Engineer: The target is RelE, the toxin of a bacterial addiction module, and the site spans a helical surface and a neighbouring strand.

Target sequence: MPKYEVYFKSSAEKELYRLDSKLIKLVLSKIELLSFNPRGKGAIKLKGNVSYRYRIGDYRIIYEIDEIRKIVTVFRIRHRKDVYRGF

Starting nanobody: EVQLVESGGGLVQPGRSLTLSCAASGSLFSVGAYGWYRQAPGKQRELVAAIWLRSTNYADSVKGRFTISRDNAKNSIYLQMNSLRPEDTALYYCARYSFLLEEFAYWGQGTQVTVSS

Analyst: All structures and outcomes here are computed predictions, untested by experiment. Numbering runs sequentially along each chain, without an antibody scheme. Mutations are always in the binder, and their contact partners are in the target.

Engineer: In CDR1, Leu28 rests on target Phe8 and Ser30 hydrogen-bonds to Glu13. Is predicted binding stronger or weaker with p.Leu28Ala/p.Ser30Lys?

Analyst: Stronger, so this mutant becomes the parent sequence. Ala28 makes a backbone-to-backbone hydrogen bond with target Val6, Lys30 forms a salt bridge with Glu13, and binder Val31 reaches Phe8. A smaller residue may let the loop settle against the strand, though either mutation could be responsible.

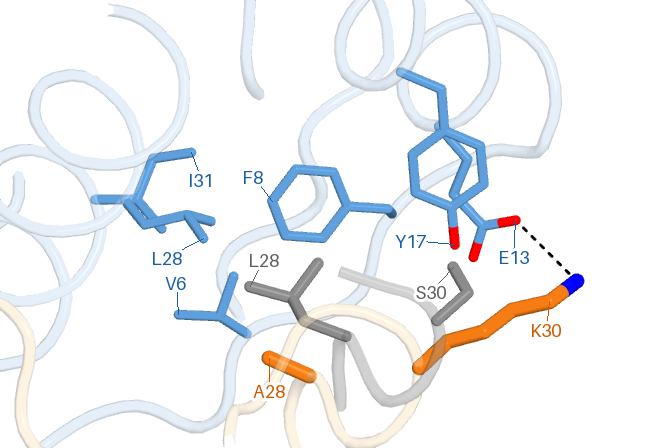
The p.Leu28Ala/p.Ser30Lys mutations near target Val6, Phe8 and Glu13, with old side chains gray, new ones orange and target residues blue. Dashes in these pictures mark polar contacts in a single prediction; some don't hold up in repeat predictions, and the text doesn't count them.

Engineer: CDR3's Leu100 touches target Glu32 and Phe36, and its backbone bonds to Glu32. True or false: p.Leu100Ala weakens predicted binding.

Analyst: True. Alanine keeps the Glu32 contacts but misses Phe36. The lost hydrophobic cover probably outweighs new hydrogen bonds from binder Glu1 and Ser27 to target Glu5.

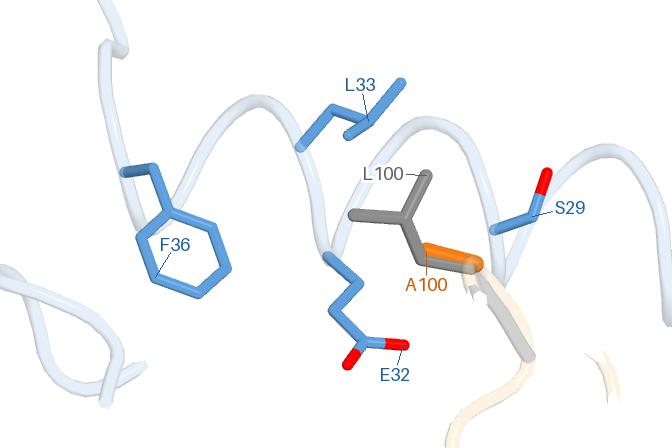
The p.Leu100Ala mutation beside target Glu32, Leu33 and Phe36.

Engineer: Lys30 has that salt bridge to target Glu13. Is modelled binding better after p.Lys30Asn, or not?

Analyst: Better, yes, and Asn30 joins the parent sequence. It both hydrogen-bonds to Glu13 and lies against it. A compact amide may fit here more neatly than a long, flexible lysine, despite giving up the charge attraction.

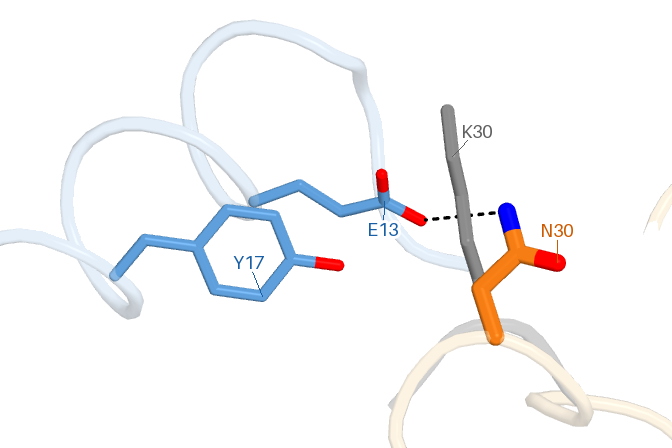
The p.Lys30Asn mutation beside target Glu13 and Tyr17.

Engineer: Ala28 bonds to the backbone of target Val6 and touches Phe8, while Asn30 holds Glu13. Does p.Ala28Phe/p.Asn30Ser make the nanobody bind better?

Analyst: No, it is predicted to bind worse. Phe28 contacts target Val6, Phe8, Leu28 and Ile31 but loses the backbone bond. Ser30 bonds to Glu13 and, through its backbone, Tyr17, without asparagine's packing. Either loss could outweigh the additions.

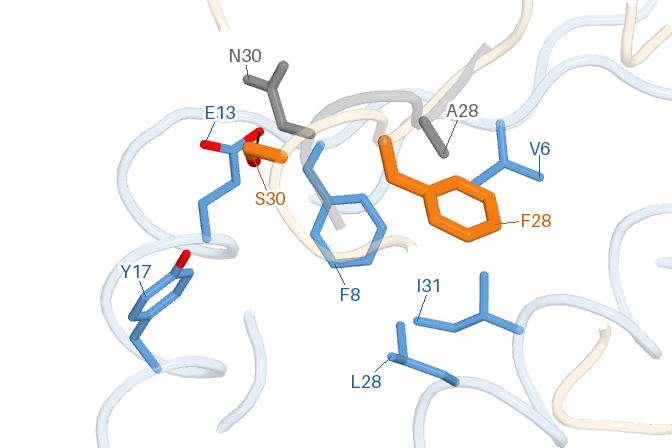
The p.Ala28Phe/p.Asn30Ser mutations among target Val6, Phe8, Glu13 and Tyr17.

Engineer: Starting again from Asn30, bonded to target Glu13, does p.Asn30Met improve binding, or is it a liability?

Analyst: It's a large predicted liability. Methionine lies against Glu13 and Tyr17 but bonds to Glu13 only through its backbone, and binder Phe99 loses a backbone bond to Glu32. Greasy bulk seems a poor substitute for a polar group beside this carboxylate.

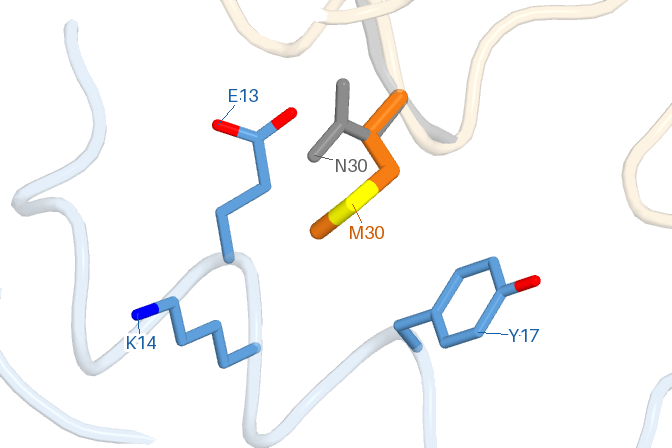
The p.Asn30Met mutation near target Glu13, Lys14 and Tyr17, with the old binder overlaid on the new pose.

Engineer: CDR1's Ser27 lies along target Glu5, Val6 and Tyr7, hydrogen-bonding to Glu5 and the Val6 backbone. Leu100 sits on Glu32. Could p.Ser27Asp/p.Leu100Ile boost affinity?

Analyst: No, it is expected to reduce it. Ile100 adds contacts with Leu33 and Phe36, but Asp27 loses serine's hydrogen bonds and puts a negative charge by Glu5. That may be the cost, although the mutations aren't separated.

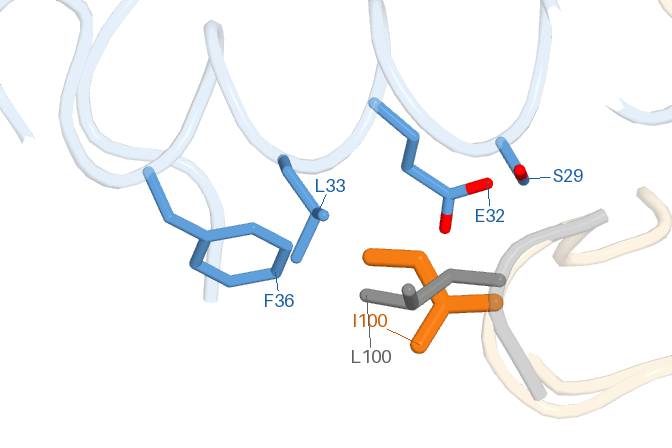
The p.Leu100Ile mutation beside target Glu32, Leu33 and Phe36.

Engineer: CDR1's Val31 nestles among target Phe8, Leu16 and Leu28, and Leu100 meets Glu32. Pick the word for binding with p.Val31Ile/p.Leu100Ala: stronger or weaker?

Analyst: Weaker, as modelled. Ile31 adds Tyr17 and Ala100 adds Leu33, but binder Ala28 and Asn30 lose their hydrogen bonds. Isoleucine may nudge CDR1 out of position, though p.Leu100Ala is already unfavorable alone.

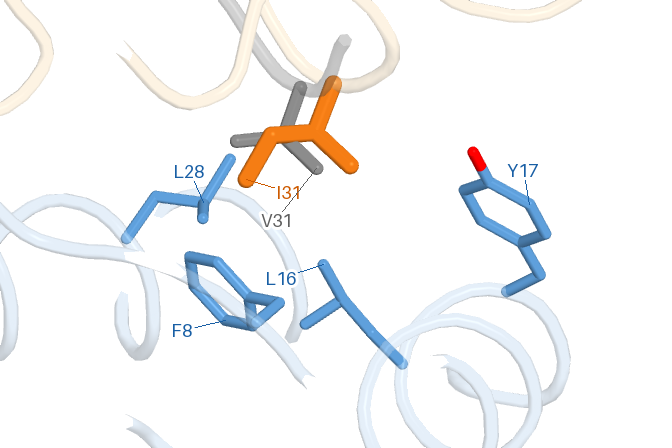
The p.Val31Ile mutation among target Phe8, Leu16, Tyr17 and Leu28.

Engineer: Ser27 bonds to the target strand, and CDR3's Phe99 covers target Lys25, Leu28 and Ser29. True or false: p.Ser27Lys/p.Phe99Trp makes a weaker binder.

Analyst: True, predicted binding is far weaker. The nanobody can't be placed reliably, so there are no trustworthy contacts to explain the drop or divide the blame.

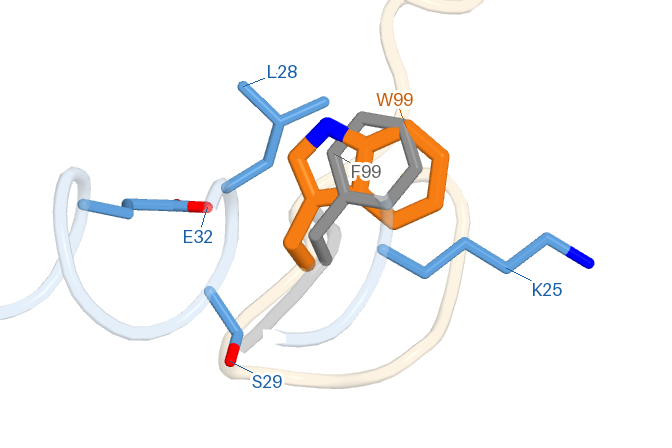
The p.Phe99Trp mutation near target Lys25, Leu28, Ser29 and Glu32.

Engineer: With Ser27 on the target strand and Val31 in the hydrophobic patch, is binding better after p.Ser27Lys/p.Val31Ser, or not?

Analyst: It's predicted to be much worse. Lys27 touches Glu5 and Tyr7 without hydrogen bonds, and Ser31 keeps only target Leu28. The mutant probably loosens a polar anchor and a hydrophobic one together.

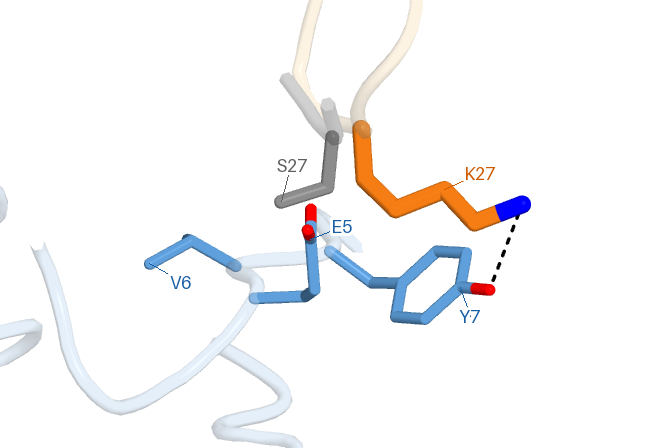
The p.Ser27Lys mutation beside target Glu5, Val6 and Tyr7.

Engineer: Ser27 bonds to target Glu5 and Val6, and CDR3's Ser98 to Glu32. Quick question: does p.Ser27Leu/p.Ser98Lys improve binding?

Analyst: No, computed binding falls sharply. Leu27 only rests on Val6, and Lys98 hardly grazes Glu32 despite their opposite charges. Extra packing by binder Phe99 and Leu100 apparently can't replace both serines' hydrogen bonds.

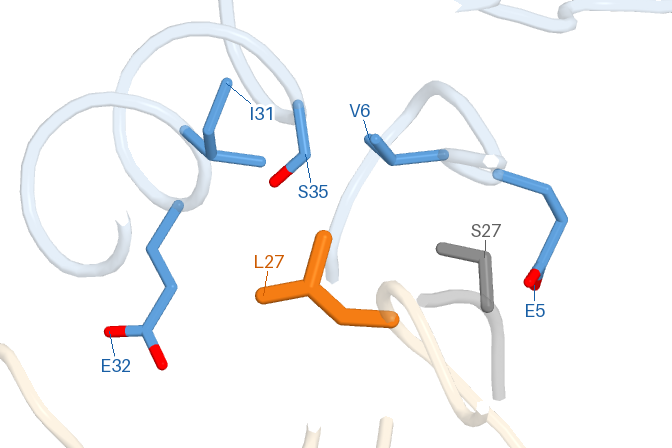
The p.Ser27Leu mutation near target Glu5, Val6 and Glu32, with the old binder overlaid on the new pose.

Engineer: Take Ser27 on the strand again, and Val31 against target Phe8, Leu16 and Leu28. Is p.Ser27Phe/p.Val31Met an improvement or a liability?

Analyst: A predicted liability. Phe27 spreads over Pro2, Glu5, Val6, Glu32 and Ser35, while Met31 adds Glu13 and Tyr17. Serine's hydrogen bonds disappear, and the broader contact seemingly doesn't compensate.

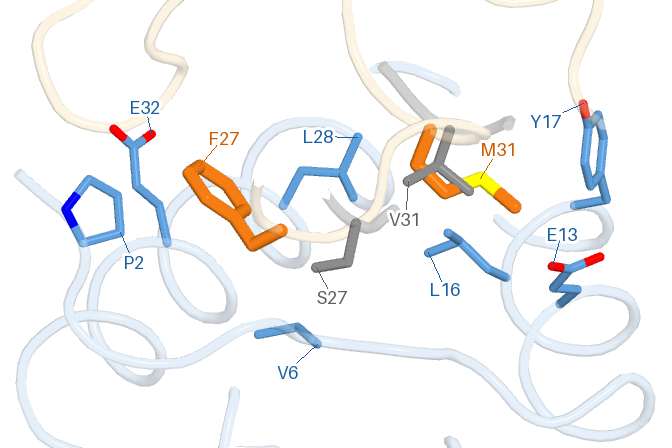
The p.Ser27Phe/p.Val31Met mutations among target Pro2, Val6, Leu16, Tyr17 and Glu32.

Engineer: Phe99 lies on the target helix at Lys25, Leu28 and Ser29, with its backbone bonded to Glu32. Could p.Phe99Ile boost affinity?

Analyst: No, predicted affinity drops steeply, and no dependable bound arrangement emerges. This single mutation suggests that the flat ring provides a fit that a branched hydrophobic side chain can't.

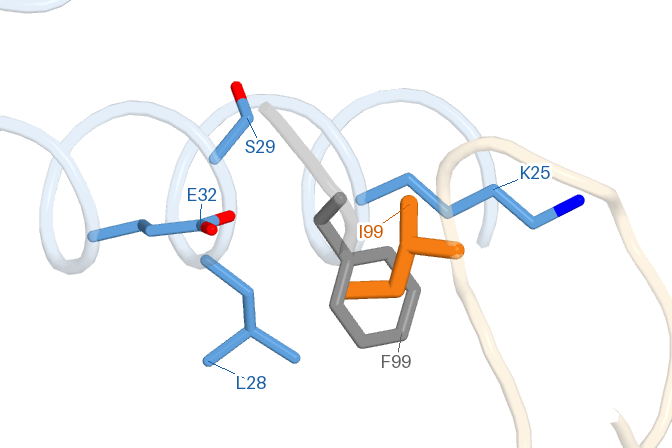
The p.Phe99Ile mutation near target Lys25, Leu28, Ser29 and Glu32.

Engineer: Asn30 leans on target Glu13 and bonds to it. Is binding stronger or weaker with p.Asn30Phe?

Analyst: Weaker, in the prediction. The ring touches Phe8, Glu13, Leu16 and Tyr17, but the hydrogen bond is gone. As with methionine, the glutamate probably misses its polar partner.

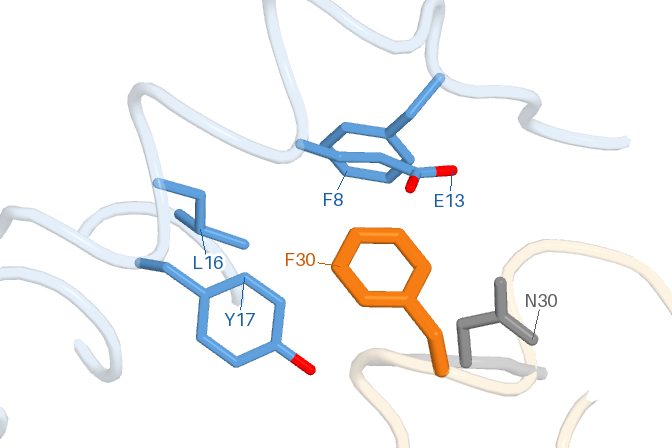
The p.Asn30Phe mutation among target Phe8, Glu13, Leu16 and Tyr17.

Engineer: Asn30 pairs with target Glu13, and Val31 fills the adjacent hydrophobic patch. True or false: p.Asn30Asp/p.Val31Ile weakens modelled binding.

Analyst: True, and greatly. Asp30 brings its negative charge close to Glu13, while Ile31 extends to Glu13 and Tyr17. Repulsion in place of a hydrogen bond is a plausible cause, though the added bulk may contribute.

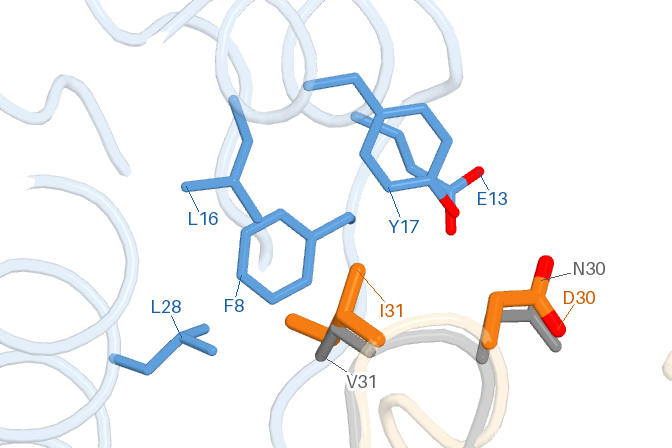
The p.Asn30Asp/p.Val31Ile mutations near target Phe8, Glu13, Leu16 and Tyr17.

Engineer: In CDR2, Leu53 touches target Tyr17, and Ser55 has no consistent partner. Is binding better after p.Leu53Ile/p.Ser55Asp, or not?

Analyst: Better, by prediction, and both enter the parent sequence. Ile53 still touches Tyr17, and Asp55 remains without a partner. Binder Val31 gains Tyr17, while Ser27 stops packing against Val6. These small shifts don't clearly explain the gain.

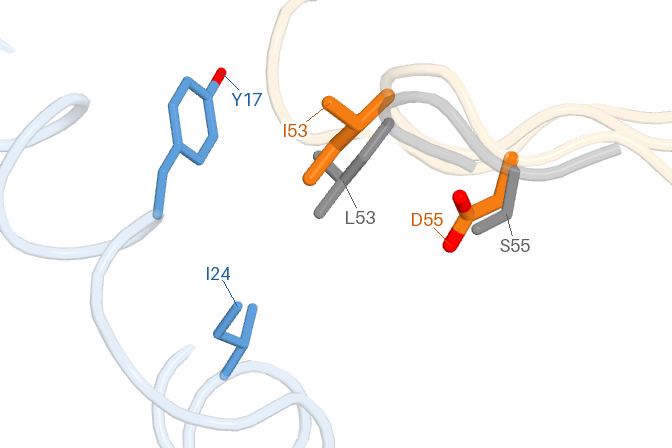
The p.Leu53Ile/p.Ser55Asp mutations with target Tyr17 and Ile24.

Engineer: Phe99 covers the target helix, Leu100 touches Glu32 and Leu33, and both backbones bond to Glu32. Does p.Phe99Thr/p.Leu100Asn make the nanobody bind better?

Analyst: No, it is predicted to bind far worse, and its position on the target becomes uncertain. Two polar replacements probably strip CDR3 of its hydrophobic grip.

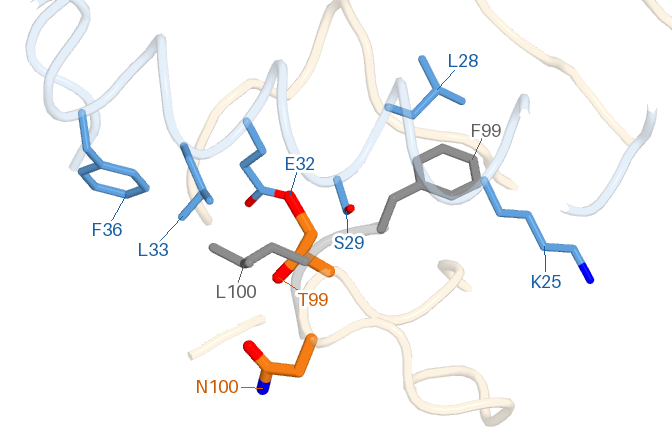
The p.Phe99Thr/p.Leu100Asn mutations near target Lys25, Leu28, Glu32 and Leu33.

Engineer: Which design comes out best overall?

Analyst: The one carrying p.Leu28Ala/p.Ser30Asn/p.Leu53Ile/p.Ser55Asp. It is predicted to bind far better than the starting nanobody, with moderate confidence in its interface.

Final sequence: EVQLVESGGGLVQPGRSLTLSCAASGSAFNVGAYGWYRQAPGKQRELVAAIWIRDTNYADSVKGRFTISRDNAKNSIYLQMNSLRPEDTALYYCARYSFLLEEFAYWGQGTQVTVSS

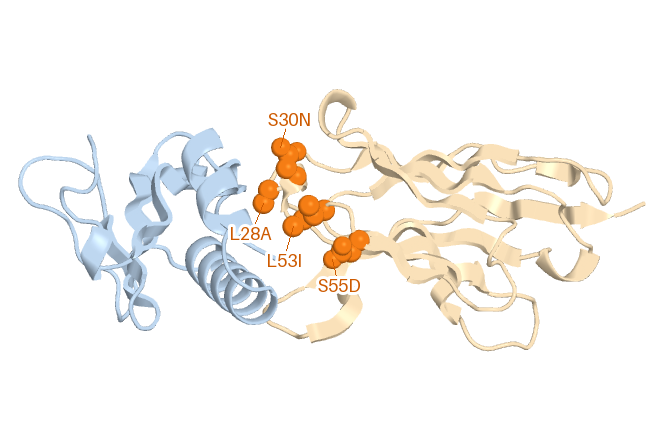
The whole final complex, with the target pale blue, the binder pale orange and side chains that differ from the start as orange spheres.

Engineer: What does this target want from a binder?

Analyst: In CDR1, the predictions favor small residues that hydrogen-bond to the target strand at Val6, as Ser27 and Ala28 do. They also favor a neutral amide at 30 for target Glu13, and a compact valine at 31 for the hydrophobic patch.

In CDR2, Trp52, never varied, rests on target Ile24, Lys25 and Leu28, while Ile53 and Asp55 are supported only as a pair. In CDR3, the favored arrangement is Phe99's ring against the helix and leucine at 100, with both backbones and Ser98 bonding to target Glu32.

The predictions argue against hydrophobic or acidic residues at binder position 30, against replacing Phe99, and against trading CDR1's hydrogen bonds for bulk, even when the larger side chain touches more of the target.